# Reshaping a minibinder against desulfoferrodoxin

The surface of desulfoferrodoxin covered by this binder consists mostly of beta strands, with aromatic and aliphatic side chains lying among charged ones. The starting design, an 87-residue minibinder, paired one of its own strands with the target's sheet and reached the neighbouring side chains from two helices and a loop.

Target sequence: MKLLKENTVDASLEKHVPVVEKTAYGIKVKVGSILHPMEEKHYIEWIEIIADGKVYRHFLNPGSDPEAVFRIHADSITAREYCNLHGLWKL

Starting binder: MEEISPELREEAKELVESLKKKLQENPELFIEVTDEITAFIMQHPHLRKNKRQMKQVLQTMAEYAEAADFDIDIDEDGNIIIELNDR

This is the structural model for those sequences.
């Protein structure tokens, strides 16, 4: 998380920093703690995690929830997401 | 039955061949290589709405990636999985 500590970024931190939840069925990533819009001209294009040397990338379309589920269990996870207007964000 | 065009198939092949060279020269660029694959998909947005064509593109890439020391797959949830082949 230290690479993106952007309280001063005009785009809402609460809507862009990925939130990772470890569950019994795997890893759920939501964008963000306040859910981001998923509109034709403003939406989250993809969500990613990196775990155990593997890259998992999930593409999203407007109209869906800004979330993805990865059916894995890992101790160390990094998460990123890409907004079509506000660019790349990471946890 | 929708098949990806021969032109799209060739584009996917050419991308993987290029990424193979980058990774062979600089293995530390793995994340950048995965980002180039993602960028390719972003440039062909119809793939995100057509699971069959997306799978065909990824299978084409995986075919040529085997020689490039990385693997590409897609799971049942539609997640694209890329990893170094460490053989």
């Amino acid at each position: 998380m230290k690479l993106l500590k952007e309280n001063t970024v005009d785009a809402s931190l609460e809507k862009h920093v990925p939130v990772v939840e470890k569950t019994a069925y795997g890893i759920k990533v939501k964008v963000g703690s306040i859910l981001h819009p998923m509109e034709e001209k403003h939406y989250i294009e993809w969500i990613e995690i990196i775990a155990d040397g593997k890259v998992y990338r999930h593409f999203l379309n407007p109209g869906s929830d800004p979330e993805a589920v990865f059916r894995i269990h890992a101790d160390s996870i990094t998460a990123r997401e890409y907004c079509n207007l506000h660019g790349l964000w990471k946890l | 039955m929708e098949e990806i065009s021969p032109e799209l198939r060739e584009e996917a092949k050419e991308l993987v061949e290029s990424l193979k060279k980058k990774l062979q020269e600089n293995p530390e660029l793995f994340i950048e290589v995965t980002d180039e694959i993602t960028a390719f998909i972003m440039q062909h947005p119809h793939l995100r709405k057509n699971k069959r064509q997306m799978k065909q593109v990824l299978q084409t890439m995986a075919e040529y990636a085997e020689a490039a020391d990385f693997d590409i797959d897609i799971d049942e949830d539609g997640n694209i999985i890329i990893e170094l082949n460490d053989r």

All structures and outcomes were computed rather than measured, with shifts in binding reflecting how a model rated each predicted interface. Each mutant was built on, and compared with, the best design so far.

## D to Y at position 77, I to F at position 81

This mutant was predicted to impair binding severely. The binder's loop residue D77 had formed a salt bridge with target R71, while its strand residue I81 had rested against target Y56. Tyrosine lacks the charge for that bridge, but the mutant could not be placed reliably, leaving its contacts unknown.

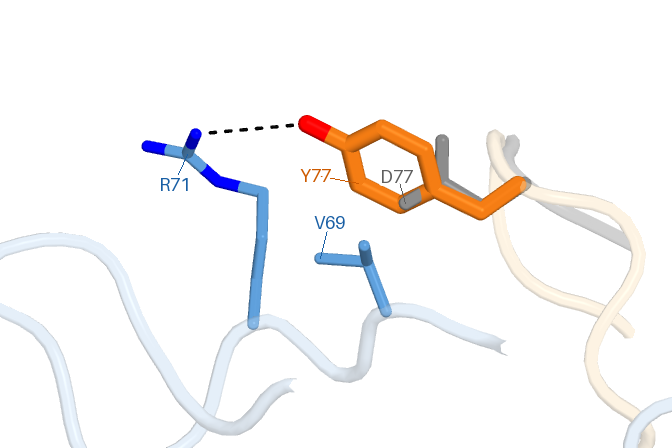
D to Y at position 77 near target V69 and R71, with the old side chain gray, the new one orange and target residues blue. Here and below, any dashes link polar atoms that lie close in one sampled model; the text counts only contacts that most of the models share.

## T to W at position 34, R to V at position 48

The modelled interface deteriorated sharply with these helix changes. Binder W34 lay against target V55 and R57 but lacked threonine's backbone hydrogen bond to R57. Binder V48 gave up arginine's hydrogen bond to target Y43 and salt bridge with E45. Binder D35 also lost its bridge to target R80, so lost polar contacts were a plausible cause.

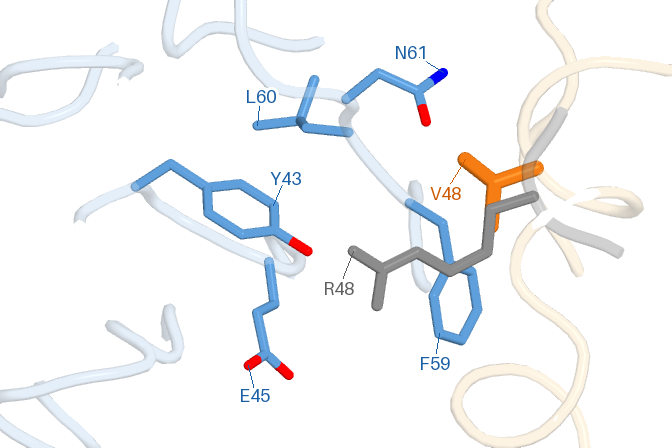
R to V at position 48, with target Y43, E45, F59, L60 and N61.

## T to R at position 38, G to I at position 78

Together these changes were predicted to impair binding. On the binder's helix, R38 kept threonine's contact with target W46, R57 and F59, but traded a hydrogen bond for a probably repulsive positive charge near target R57 and R80. Binder strand position 78 only grazed the target with either residue.

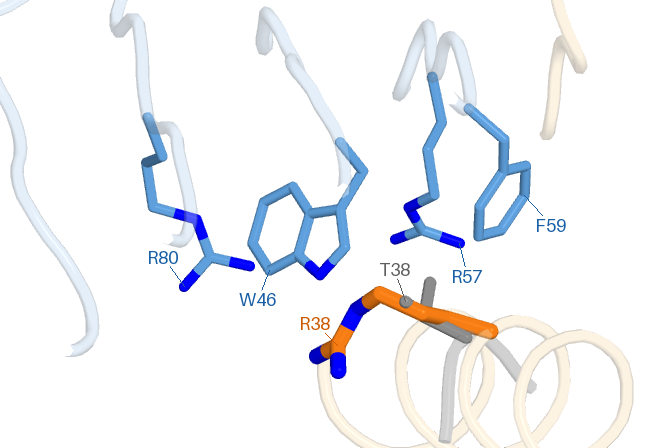
T to R at position 38, with target W46, R57, F59 and R80.

## G to T at position 78, I to W at position 81

These strand changes made the modelled interface deteriorate greatly. Binder G78 had skimmed target R57 and H58, and binder I81 had met target Y56. Larger side chains may have disturbed the strand pairing, though there was no trustworthy structure to confirm it.

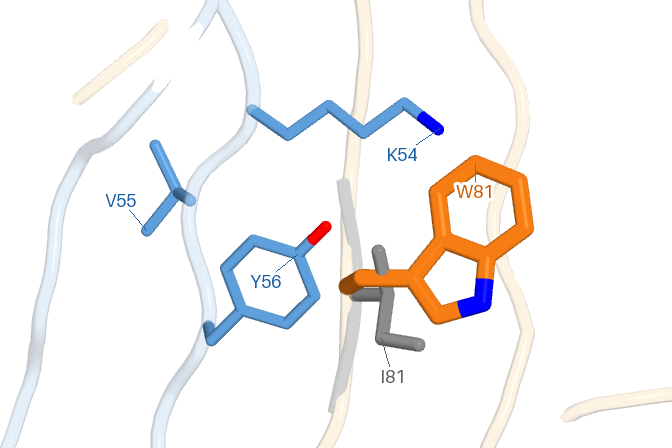
I to W at position 81, with target K54, V55 and Y56.

## I to R at position 31, I to T at position 81

This pair was predicted to impair binding. The binder's helix residue I31 had brushed target I50 and V55, whereas arginine lay against the similarly charged target R80. Binder T81 still touched target Y56, with a less hydrophobic side chain. Either difference could have contributed.

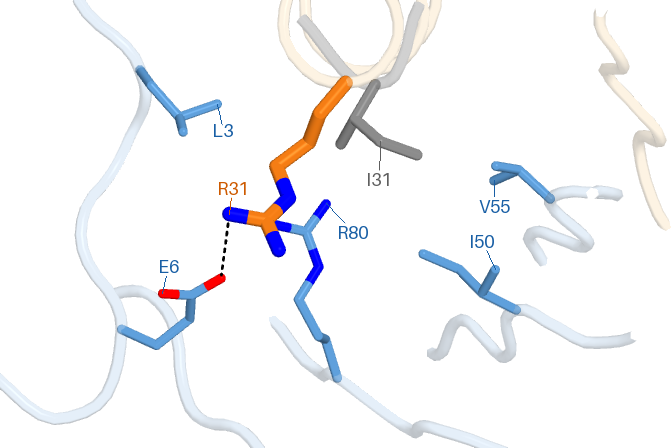
I to R at position 31, with target I50, V55 and R80.

## F to Y at position 30, N to L at position 79

A large deterioration of the modelled interface followed. The binder's helix residue F30 had hardly met the target, but its strand residue N79 had hydrogen-bonded to target H58 and the backbone of V69. Leucine's side chain cannot make such bonds, a possible explanation, although the mutant's placement was too uncertain to inspect.

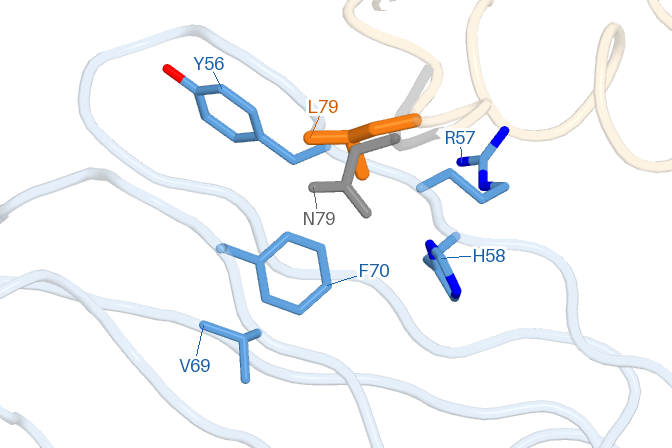
N to L at position 79, with target H58, V69 and F70.

## T to L at position 38, I to F at position 81

The modelled interface deteriorated. Binder L38 touched target R57 and F59 but lost threonine's contact with W46 and hydrogen bond to R57, while binder M42 shifted from target Y82 to F59. Binder F81 stayed against target Y56, so the visible disruption lay along the helix.

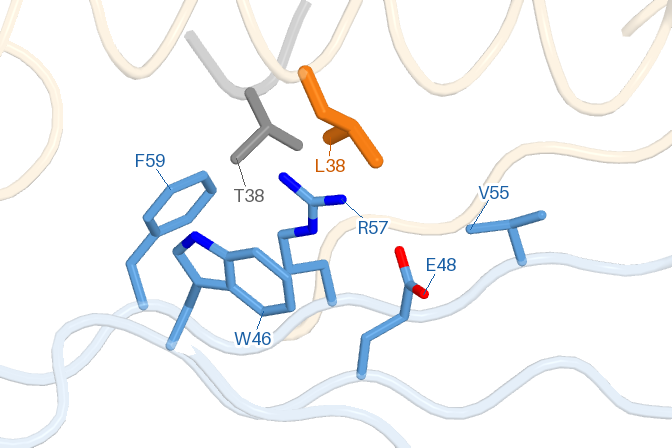
T to L at position 38, with target W46, R57 and F59.

## I to W at position 31, M to L at position 42

These helix changes were predicted to impair binding. Binder W31 made fuller contact with target I50 and V55, while binder L42 met target F59 instead of Y82. A branched leucine may have lacked methionine's reach, although its effect was not isolated.

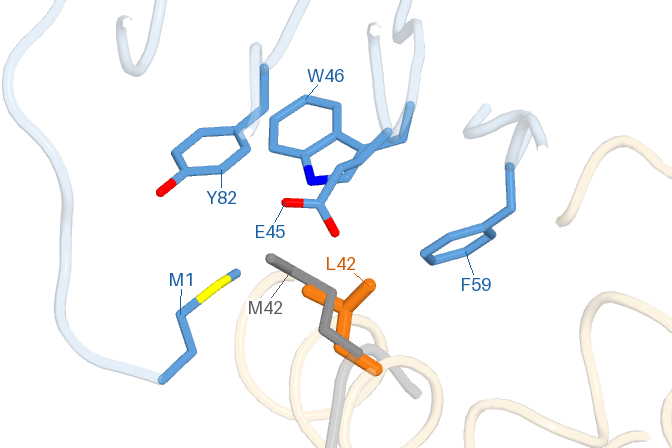
M to L at position 42, with target E45, W46, F59 and Y82.

## T to A at position 38, I to V at position 80

This mutant was predicted to improve binding, and both changes were carried forward. Binder A38 stayed against target R57 and F59 without threonine's hydrogen bond or W46 contact. On the binder's strand, V80 preserved the backbone pairing with target R57 and the contact with F59.

Elsewhere, binder M42 gained contact with target E45, and binder R48 gained a hydrogen bond to the backbone of target L60. The smaller side chains may have let their neighbours settle closer, but neither could be credited alone.

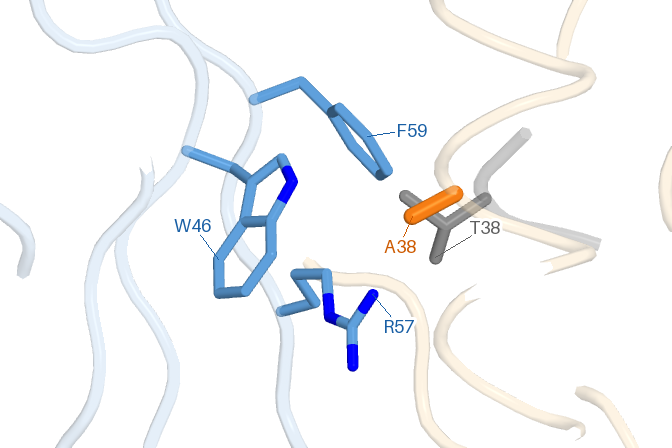
T to A at position 38, with target W46, R57 and F59.

## I to T at position 41, K to S at position 49

With these helix changes, the modelled interface deteriorated. Binder T41 still met target F59 but offered less hydrophobic surface, and binder S49 nearly lost the contact lysine had made with target N61. The hydrogen bond from binder R48 to target L60 also disappeared, suggesting a looser fit.

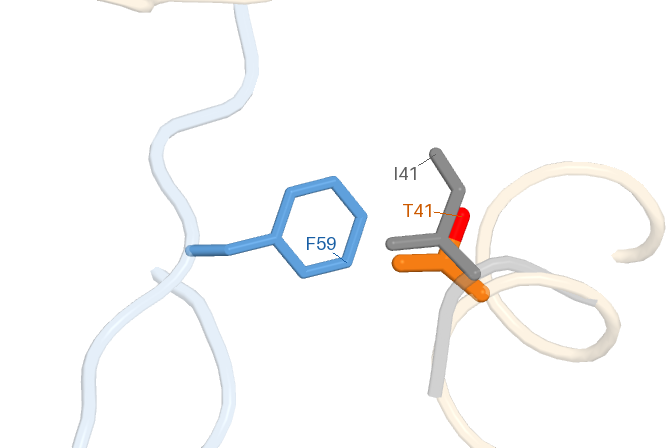
I to T at position 41, with target F59.

## I to W at position 31, A to W at position 38

The two tryptophans were predicted to impair binding. Binder W31 settled against target I50 and V55, and binder W38 added target V55 to alanine's contacts. However, binder T34 lost its hydrogen bonds to target R57, perhaps because the extra bulk displaced the helix.

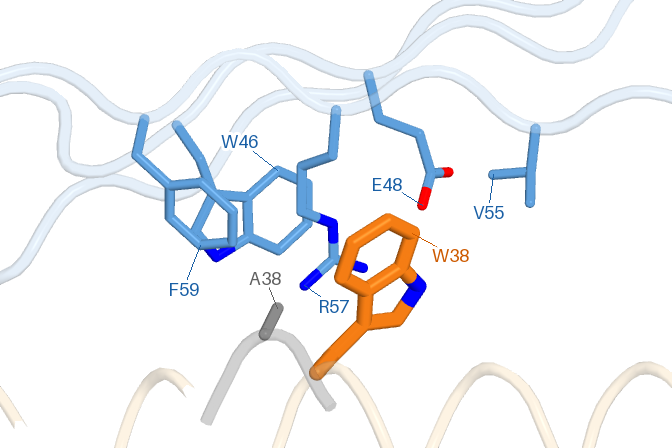
A to W at position 38, with target V55, R57 and F59.

## R to K at position 48, I to M at position 74

The modelled interface improved, making this the best design so far. Binder K48 retained arginine's hydrogen bonds with target Y43, L60 and N61 and its contact with F59, while also nestling against N61. Binder strand position 74 had no consistent target contact before or after. Lysine may have fitted this target loop better, though an indirect contribution from methionine remained possible.

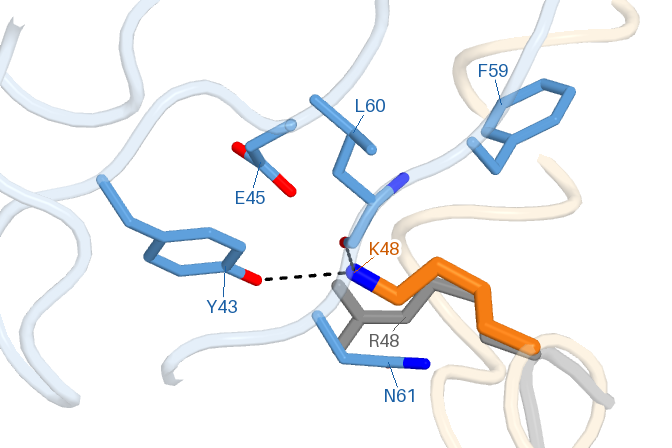
R to K at position 48, with target Y43, F59, L60 and N61.

## D to T at position 35, I to L at position 81

These changes were predicted to impair binding greatly. The binder's helix residue D35 had formed salt bridges with target R57 and R80, whereas threonine offered only a hydrogen bond to R80. Binder L81 maintained contact with target Y56. Losing the bridges probably outweighed any relief of repulsion from nearby target E48.

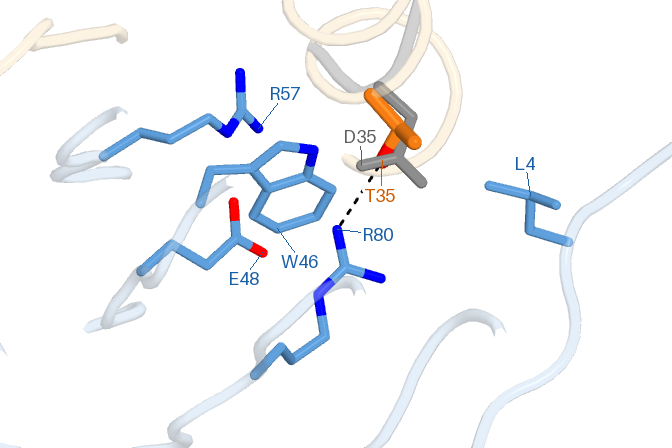
D to T at position 35, with target E48, R57 and R80.

## D to G at position 77, E to Q at position 83

Predicted binding was essentially unchanged, and neither change was kept. Binder G77 lost the salt bridge to target R71, while Q83, on the binder's strand, still touched target K54 without pairing charges. These bridges appeared dispensable, so lost charge alone seemed unlikely to explain the earlier mutant containing Y77.

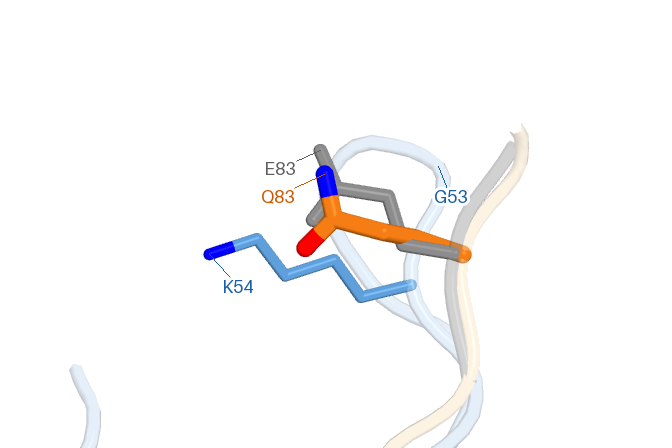
E to Q at position 83, with target G53 and K54.

## M to Y at position 42, E to Q at position 83

Here the modelled interface deteriorated steeply. Binder M42 had touched target E45, W46 and Y82, but tyrosine retained only E45. Since binder Q83 had been tolerated in the previous mutant, the likelier cause was a rigid ring fitting poorly where flexible methionine had lain.

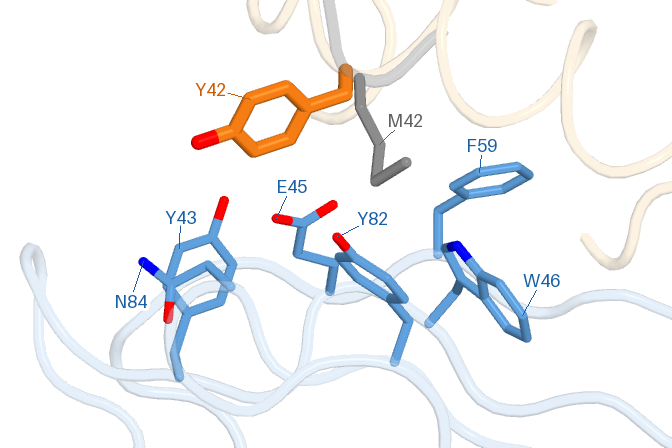
M to Y at position 42, with target E45, W46 and Y82.

## I to V at position 31, D to S at position 35

This combination was predicted to impair binding severely. Binder V31 made firmer contact with target I50, but binder S35 replaced aspartate's salt bridges with a hydrogen bond to target R80. The resemblance to the T35 mutant pointed to a need for negative charge here, although both mutants carried a second change.

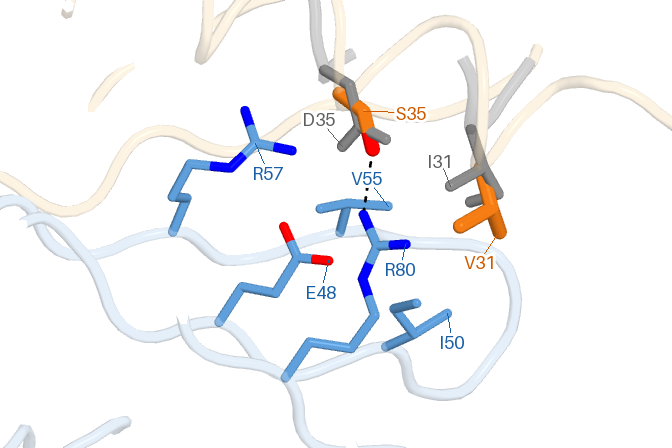
D to S at position 35 and I to V at position 31, with target E48, I50, R57 and R80.

## L to A at position 29, K to R at position 48

The modelled interface held about steady, and the best design so far stayed in place. Binder loop position 29 made no lasting target contact with either residue. Binder R48 gained a salt bridge with target E45 and lost lysine's close fit against N61, while keeping the hydrogen bonds. Either basic residue seemed acceptable, a reason not to credit lysine alone for the earlier gain.

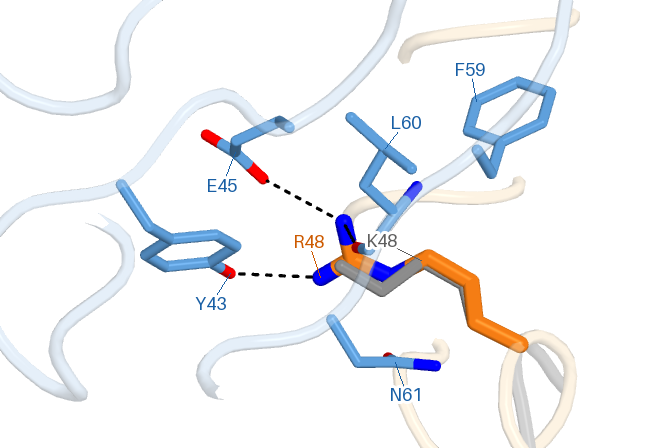
K to R at position 48, with target Y43, E45, F59, L60 and N61.

## The final design and what the target wants

The best design overall carried T to A at position 38, R to K at position 48, I to M at position 74 and I to V at position 80. Its interface was modelled with confidence, and together these changes were predicted to improve binding greatly over the start.

Final binder: MEEISPELREEAKELVESLKKKLQENPELFIEVTDEIAAFIMQHPHLKKNKRQMKQVLQTMAEYAEAADFDIDMDEDGNVIIELNDR

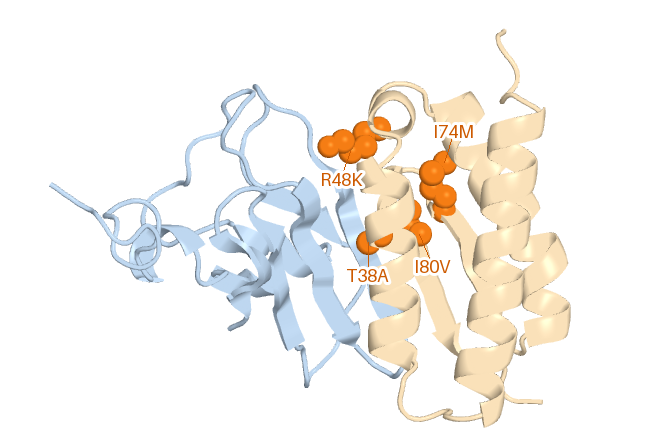
The final complex, with the target pale blue, the binder pale orange and side chains that differ from the start as orange spheres.

The predictions favored a binder strand whose positions 80 and 82 paired with the backbone of target R57 and V55. Alongside them, the binder kept a hydrogen-bonding asparagine at 79 and an isoleucine at 81 against target Y56. Every mutant replacing either fared worse, though always with another change present.

On the binder's helices, the predictions favored a negative charge at 35 for target R57 and R80, a small side chain at 38, and flexible methionine at 42 for target W46 and Y82. They also supported a hydrogen-bonding threonine at binder position 34, a hydrophobic residue at 41 against target F59, and lysine or arginine at 48 to reach target Y43 and L60.

The changes to avoid appeared to be bulk at binder position 38, a neutral residue at 35, and positive charge near target R57 and R80. Extra contact from tryptophans never came with a predicted gain, while the salt bridges from binder positions 77 and 83 could be given up together at little predicted cost.